The target was the lipoprotein-releasing system ATP-binding protein LolD: MAIIQLSNISKTYQETKVPVHALNGISLEIEKEEFTAIVGPSGCGKTTLLNLIGGLDHPSSGRVVLDGTDITRLKDSRLIDFRLHKIGFVFQAYNLIPVLTALENVSFIMQLQGRPEKEIRERARRLLEHVGLGDRMHNRPNELSGGQQQRVAVARALASRPVFVLADEPTANLDSSATARLLDMMAQLNREEGMTFLFSTHDHRVIERARRVITLEDGKVVSDTKSLQYEAR

The starting binder was a nanobody, numbered sequentially along its chain: QLQLVESGGGLVQAGGSLRLSCTASGSIVGAGWFRQGPGKEREFVAYIIFINGSTYYADSVKGRFTISRDNAKNTLYLQMNSLKSEDTAVYYCAAMSLRGALLGVWGKGTRVTVSS

In silico complex, binder last:
Amino acid sequence: MAIIQLSNISKTYQETKVPVHALNGISLEIEKEEFTAIVGPSGCGKTTLLNLIGGLDHPSSGRVVLDGTDITRLKDSRLIDFRLHKIGFVFQAYNLIPVLTALENVSFIMQLQGRPEKEIRERARRLLEHVGLGDRMHNRPNELSGGQQQRVAVARALASRPVFVLADEPTANLDSSATARLLDMMAQLNREEGMTFLFSTHDHRVIERARRVITLEDGKVVSDTKSLQYEAR
Amino acid sequence: QLQLVESGGGLVQAGGSLRLSCTASGSIVGAGWFRQGPGKEREFVAYIIFINGSTYYADSVKGRFTISRDNAKNTLYLQMNSLKSEDTAVYYCAAMSLRGALLGVWGKGTRVTVSS
Repeated sequence: MAIIQLSNISKTYQETKVPVHALNGISLEIEKEEFTAIVGPSGCGKTTLLNLIGGLDHPSSGRVVLDGTDITRLKDSRLIDFRLHKIGFVFQAYNLIPVLTALENVSFIMQLQGRPEKEIRERARRLLEHVGLGDRMHNRPNELSGGQQQRVAVARALASRPVFVLADEPTANLDSSATARLLDMMAQLNREEGMTFLFSTHDHRVIERARRVITLEDGKVVSDTKSLQYEAR
Repeated sequence: QLQLVESGGGLVQAGGSLRLSCTASGSIVGAGWFRQGPGKEREFVAYIIFINGSTYYADSVKGRFTISRDNAKNTLYLQMNSLKSEDTAVYYCAAMSLRGALLGVWGKGTRVTVSS
């Protein structure tokens, strides 16, 4: 069953006299447990598309259905609650709360959900151990490398128990070794935990690991291919 | 979309007090104060997490500054007592919003000058 369903999605920005047609009739589906990259040249619409899937912006026309919910019909307060429970986010800029430790950053999402304190503490610890930061859980972001900060961001994205994770340029600020570790860890979460990942990226190292690659050009899907590894699985 | 407006800065003598205010135009999940002195990098001062009321302070201001909030006015306060010349800086309000997927927003700042 498709976990993300886009039907004739278009997005036009009309802030000036010359409108920008960022997305031009996109229909596609993402299944559970996918490990899928959205790629394309700068300005092709991939960030716009991810923002629409994430409920961070509204389409000009079309429908976005996530886990059976048409989010294009939700009022803002309900959309905020939907994002909190259903979608994990990983951004290029990490977006960790700088005064909180790694443990506190991961715990924060579950506190917003109103989870029991005992559950929050145990899950946050377990997630940080899972991403290889068990010995760093009391460190603040300024005491962590960029790769370590991004691993905290992944743990935070998982803490809410989302149905999928959106990753917008997750490796853009990372060196080669940090990139490889992050991607291997996310691939392991996908294989072992069944977590669905959807990436927006320019990074060939991400593309090489994706089992499905969706290529955008001028706001349209121009290819949608599966890797040989994906089919052998 | 989320806007933060600071006020309350000014000139004060060493040992004096000031109260800074920051009013948010929308829902936030945590907020705090940062400052930038002349020729220095921006540094953390104080933070409060709204859901549980936890507060955090830089070592340099512990015992002298108190962060608080007024939920009815959607306003964050920084009470600054026993001010020192080293506290001279532009003070910035910063907040985190869940609407922007935990993106931070900064105010324009308010100047505090502590004279000897």

Every structure and binding outcome described here was computed rather than measured.

The first trial, Ile51→Leu + Leu98→Phe, replaced binder residues that touched LolD's Gln111 and Leu112, and its Ile80, Leu84 and Leu112, respectively. Predicted affinity decreased sharply, so the starting design remained the template, the best design so far. No reliable pose emerged, and neither mutation could be singled out.

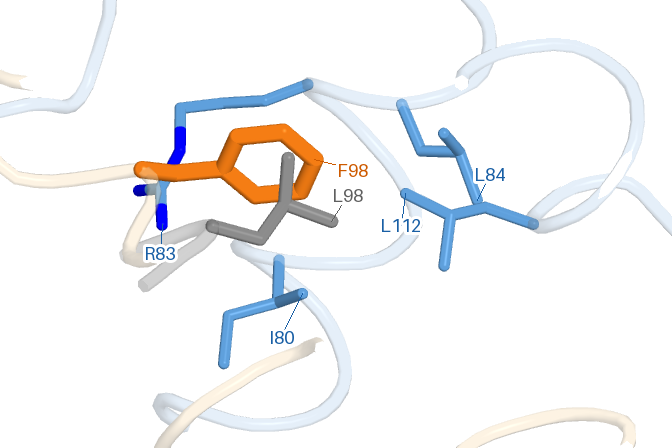
Leu98→Phe, with the old side chain gray, the new one orange, and target residues Ile80, Arg83, Leu84 and Leu112 blue. The close-ups each come from a single predicted structure, whose polar contacts are dashed; a bond that most other predictions lack is treated as absent in the text.

Arg99→Ala + Leu103→Pro changed an arginine that grazed the target's Leu56 and Arg83 and a leucine that grazed its Asn95. The pair was predicted to be severely damaging. The binder could not be placed with confidence; proline may have distorted its loop, although that mutation was not tested alone.

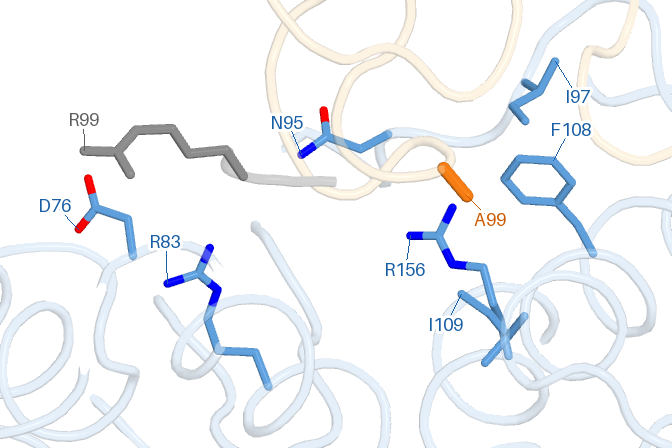
Arg99→Ala, overlaid on the template's pose, with target Asp76, Arg83 and Asn95.

Tyr47→Met removed a ring resting on LolD's Ile97 and Val99. The variant was inferior by the score. Its pose was uncertain, but a flexible methionine probably covered these nonpolar residues less well.

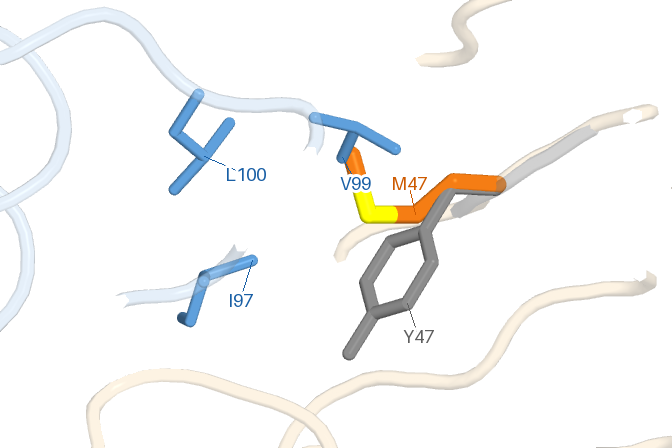
Tyr47→Met, overlaid on the template's pose, with target Ile97, Val99 and Leu100.

Leu102→Trp enlarged a side chain lying against the target's Phe108, Ile109 and Arg156. Predicted affinity decreased. No dependable complex was obtained, perhaps because the indole was too bulky for the space.

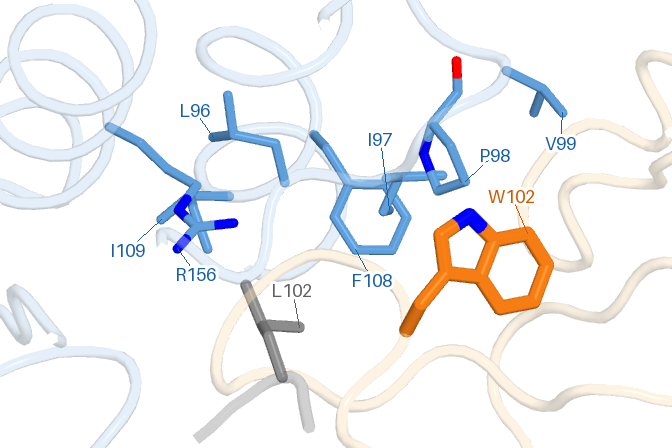
Leu102→Trp, overlaid on the template's pose, with target Phe108, Ile109 and Arg156.

Tyr56→Phe + Ala101→Gly trimmed a tyrosine touching LolD's Leu100 and an alanine touching its Phe89 and Phe91. By the score, the result was far inferior. The binding mode was unresolved, and the missing hydroxyl, the missing methyl or a looser backbone could each have contributed.

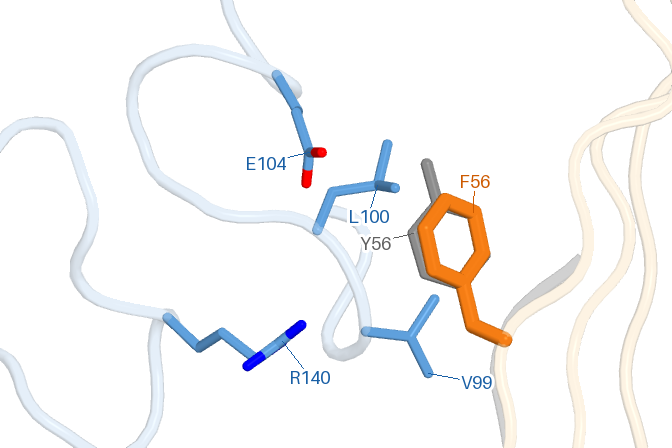
Tyr56→Phe, overlaid on the template's pose, with target Val99, Leu100, Glu104 and Arg140.

Val29→Phe put a ring where valine met the target's Phe108 and Leu112. This was predicted to be damaging. There was no trustworthy pose to inspect, but crowding was a plausible cause.

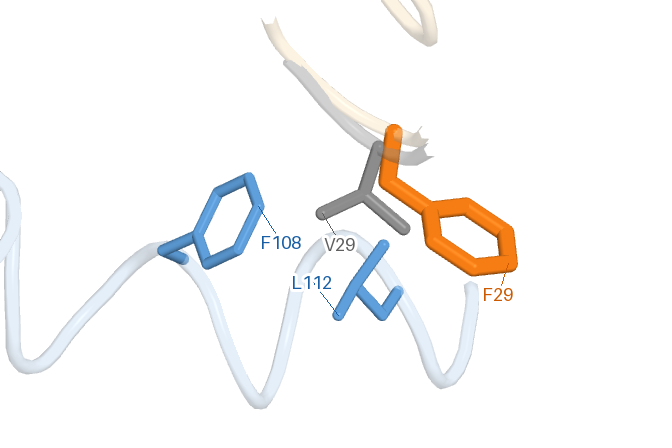
Val29→Phe, overlaid on the template's pose, with target Phe108 and Leu112.

Gly104→Glu added a side chain at a binder position with no consistent target contact. Predicted affinity increased, and the variant became the template. Glu104 formed a backbone hydrogen bond with LolD's Asn95, and the binder's Leu103 gained contact with target Phe91, while its Tyr56 and Leu98 lost target Leu100 and Leu84, respectively. Replacing a flexible glycine may have steadied the loop, since no contact pointed to a role for the charge.

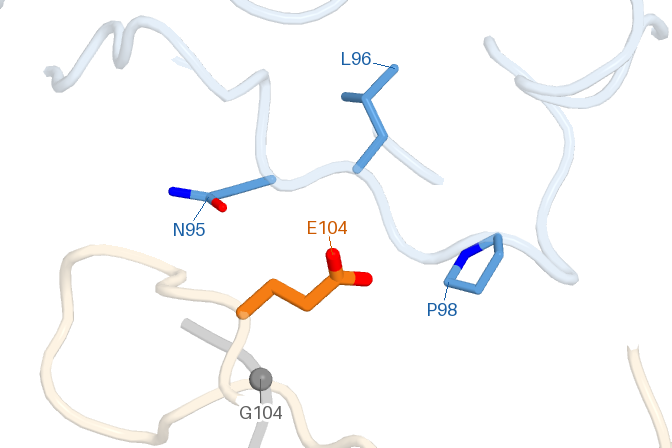
Gly104→Glu with target Asn95, Leu96 and Pro98.

Ile49→Trp + Gly100→Val altered an isoleucine now resting on LolD's Leu100 and a glycine skimming its Ile80, Arg83, Leu84 and Phe89. A large decrease in predicted affinity followed. No convincing pose was found, and either enlargement could have caused a clash.

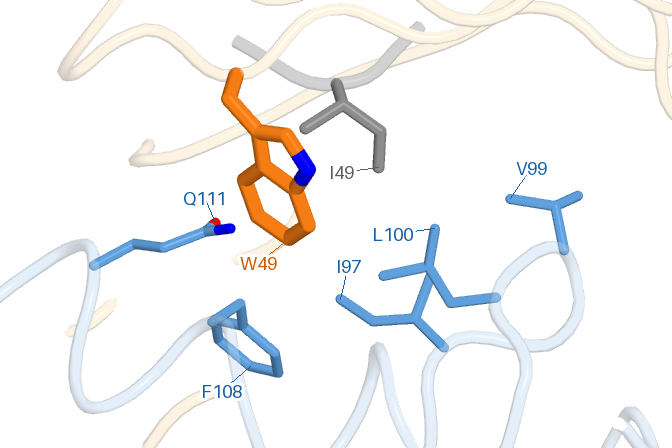
Ile49→Trp with target Ile97, Val99, Leu100, Phe108 and Gln111.

Leu102→Gln replaced the leucine that touched the target's Phe108, Ile109 and Arg156 and now made a backbone hydrogen bond with its Asn95. The mutation was predicted to be highly damaging. The geometry was uncertain, but burying a polar amide among largely hydrophobic neighbors was probably costly.

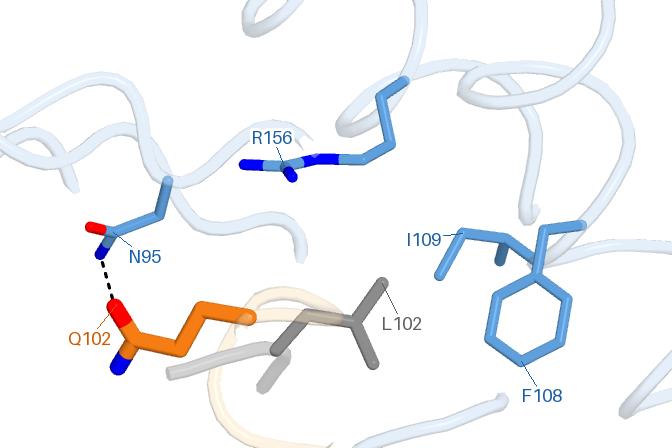
Leu102→Gln with target Asn95, Phe108, Ile109 and Arg156.

Val29→Leu lengthened the side chain facing LolD's Phe108 and Leu112. It proved far inferior by the score. No reliable placement resulted, suggesting that hydrophobicity could not substitute for valine's compact shape.

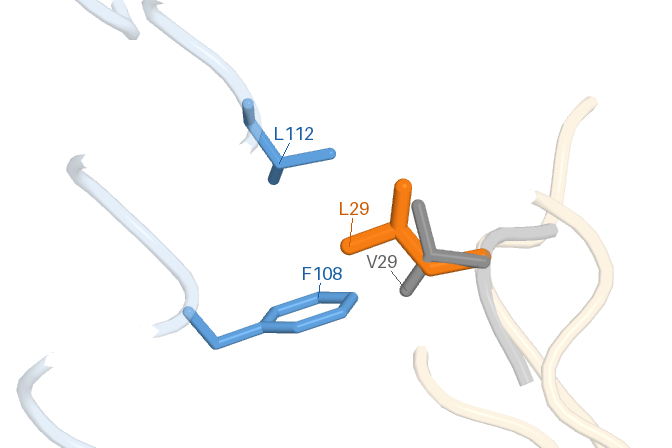
Val29→Leu, overlaid on the template's pose, with target Phe108 and Leu112.

Val29→Ile kept valine's branching and added one carbon beside the same two target residues. Predicted affinity decreased steeply. Ile29 retained LolD's Phe108 but lost its Leu112. Elsewhere, binder Ile49 and Tyr56 gained target Phe108 and Leu100, while binder Tyr47 and Met96 lost target Pro98 and Asn95, respectively. Even this small addition apparently changed how the binder sat.

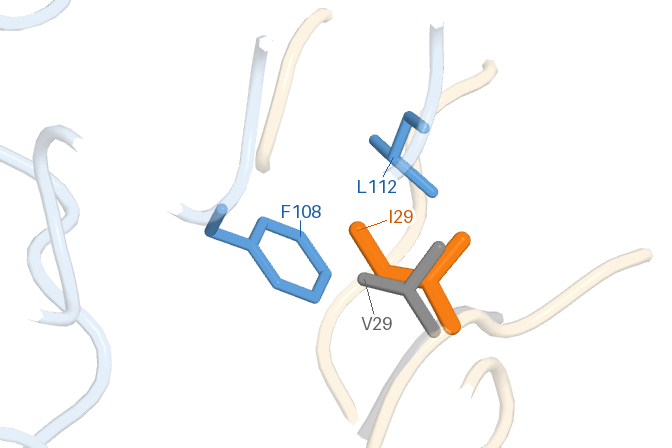
Val29→Ile with target Phe108 and Leu112.

Leu98→Arg + Leu102→Val changed one leucine that now only brushed LolD's Ile80 and another that engaged its Asn95, Phe108, Ile109 and Arg156. Together they were predicted to be very damaging. Without a credible pose, a charge near a nonpolar surface and an underfilled space at binder position 102 both remained possible explanations.

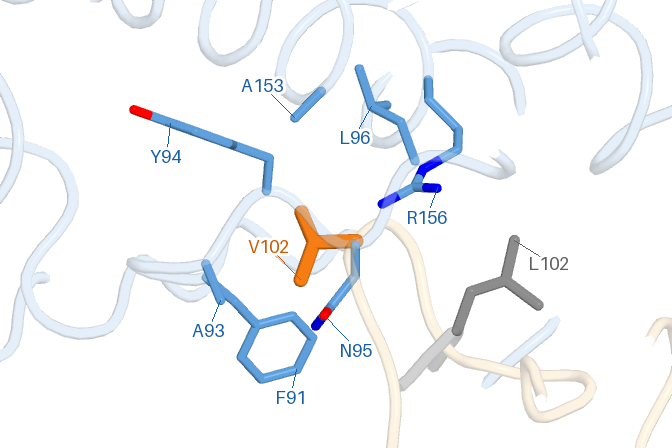
Leu102→Val, overlaid on the template's pose, with target Phe91, Asn95 and Arg156.

Ile49→Glu introduced an acid where isoleucine touched the target's Leu100. The score placed it as greatly inferior to the template. The complex was poorly defined; a carboxylate would probably shed water there without finding a compensating partner.

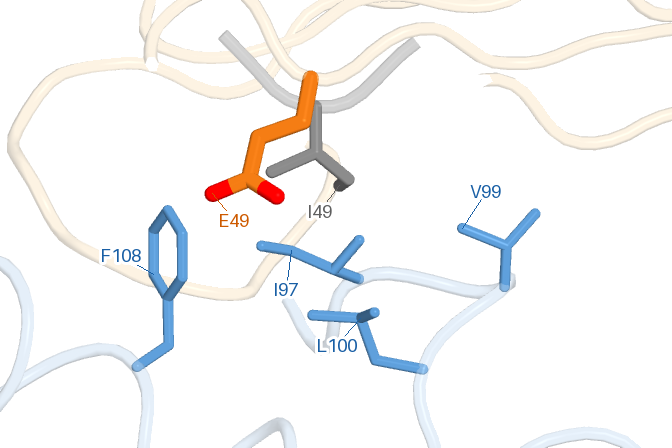
Ile49→Glu, overlaid on the template's pose, with target Ile97, Val99, Leu100 and Phe108.

In Arg99→Thr + Ala101→Tyr, the original arginine made a backbone hydrogen bond with LolD's Arg83, close to that residue's like charge, and the alanine lay against LolD's Phe89 and Phe91. Predicted affinity decreased greatly. The pose shifted, with Thr99 meeting target Leu56 and Arg83 and Tyr101 only grazing target Phe91 and Asn95. Binder Tyr47, Met96 and Leu102 lost target Pro98, Asn95 and Ile109, respectively. Tyrosine may have been too large for alanine's niche, though the trial did not separate the mutations.

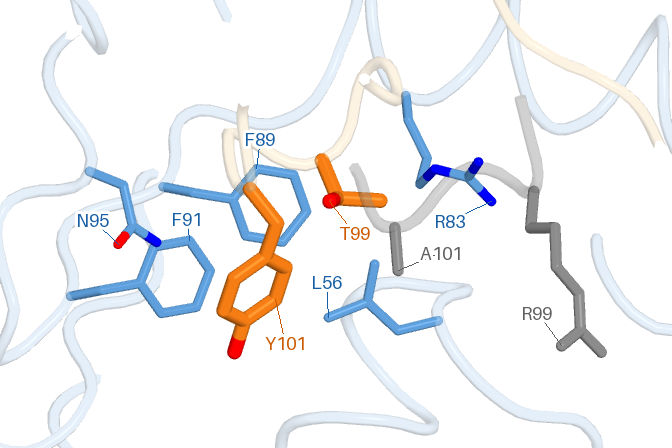
Arg99→Thr + Ala101→Tyr, with the template overlaid on the variant's pose, beside target Leu56, Arg83, Phe89, Phe91 and Asn95.

Met96→Phe + Arg99→Ala replaced a methionine lying along LolD's Asn95, Leu96 and Ile97, together with the arginine beside its Arg83. The combination was predicted to be strongly advantageous and became the template. Phe96 kept methionine's contacts and added target Pro98, while Ala99 preserved the backbone hydrogen bond and settled against target Ile80. Broader packing and relief of charge repulsion may both have helped, in unknown proportions.

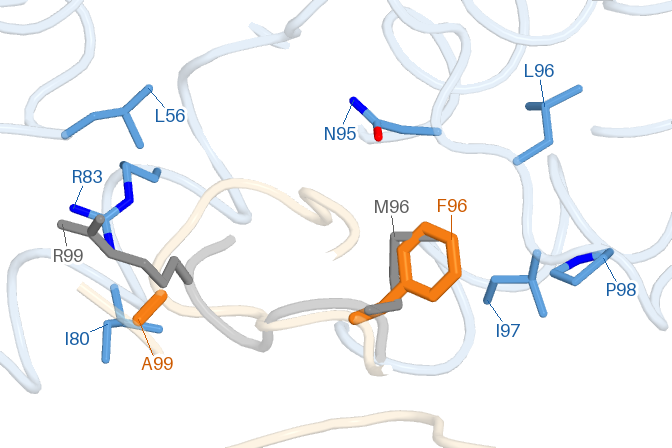
Met96→Phe + Arg99→Ala with target Ile80, Arg83 and Asn95 through Pro98.

Glu104→Trp exchanged the residue that made a backbone hydrogen bond with the target's Asn95. This variant was far inferior by the score. Trp104 instead hydrogen-bonded to the backbone of LolD's Leu96 and touched its Ile97 and Pro98, and binder Ile49 and Tyr56 gained target Phe108 and Leu100, respectively. However, binder Tyr47 and Phe96 both lost target Pro98, and binder Ile51 lost target Leu112. The indole may have won its contacts by displacing better ones.

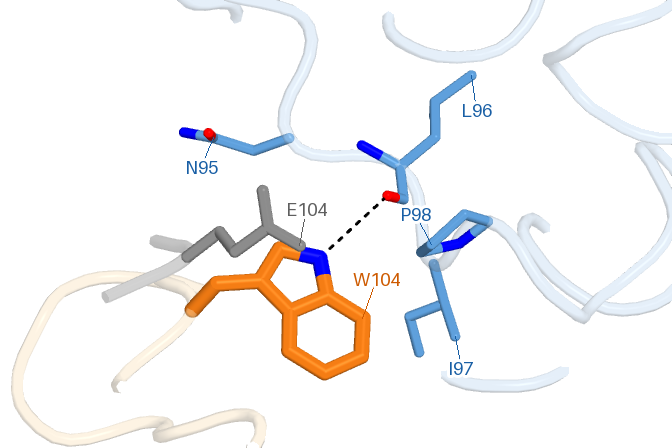
Glu104→Trp with target Asn95, Leu96, Ile97 and Pro98.

Leu103→Arg put a long, charged side chain where leucine touched LolD's Phe91. Predicted affinity increased, and the mutation was kept. Arg103 lay against both Phe91 and Asn95 of the target, probably because its aliphatic stem could preserve the packing while reaching farther.

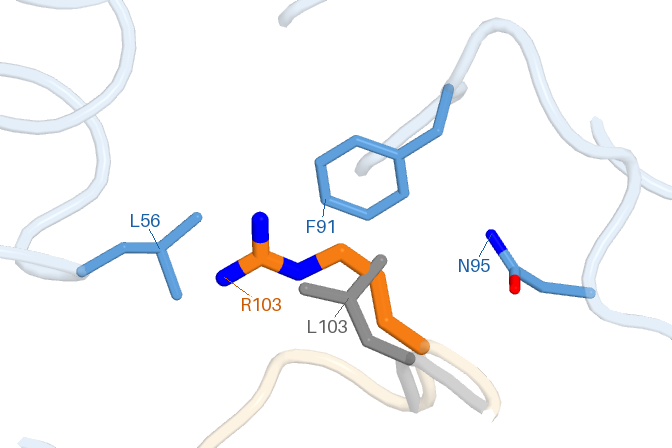
Leu103→Arg with target Leu56, Phe91 and Asn95.

The best design carried Met96→Phe + Arg99→Ala + Leu103→Arg + Gly104→Glu, had a confidently modelled interface, and was far superior to the start by the score: QLQLVESGGGLVQAGGSLRLSCTASGSIVGAGWFRQGPGKEREFVAYIIFINGSTYYADSVKGRFTISRDNAKNTLYLQMNSLKSEDTAVYYCAAFSLAGALREVWGKGTRVTVSS

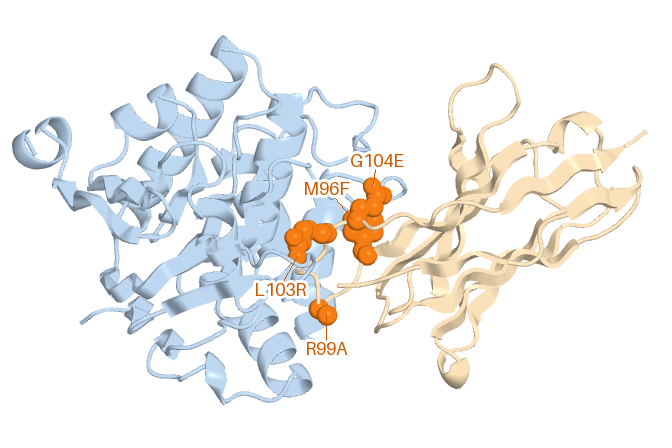
The whole final complex, with LolD pale blue, the binder pale orange and the side chains that differ from the start as orange spheres.

Overall, the predictions favored closely fitted, mostly nonpolar side chains against LolD. The target's loop from Asn95 to Leu100 was covered by the binder's aromatic Phe44, Tyr47, Tyr56 and Phe96 and its aliphatic Ile49. The target helix bearing Phe108 and Leu112 was met by binder Val29, Ile51 and Leu102, with valine at 29 and leucine at 102 preferred over every replacement tried. Near LolD's Ile80, Arg83, Phe89 and Phe91, the favored binder had Leu98 followed by small, uncharged residues at 99 to 101. Arginine was preferred at binder position 103 and glutamate at 104, and backbone hydrogen bonds with target Arg83 and Asn95 supplemented the packing.

The predictions disfavored extra bulk at binder positions 29, 102 and 104, polar replacements at 49 and 102, and loss of the ring at 47. Enlarging residues 100 or 101, replacing Leu98 and placing proline at 103 also looked unfavorable, although that evidence came only from paired mutations.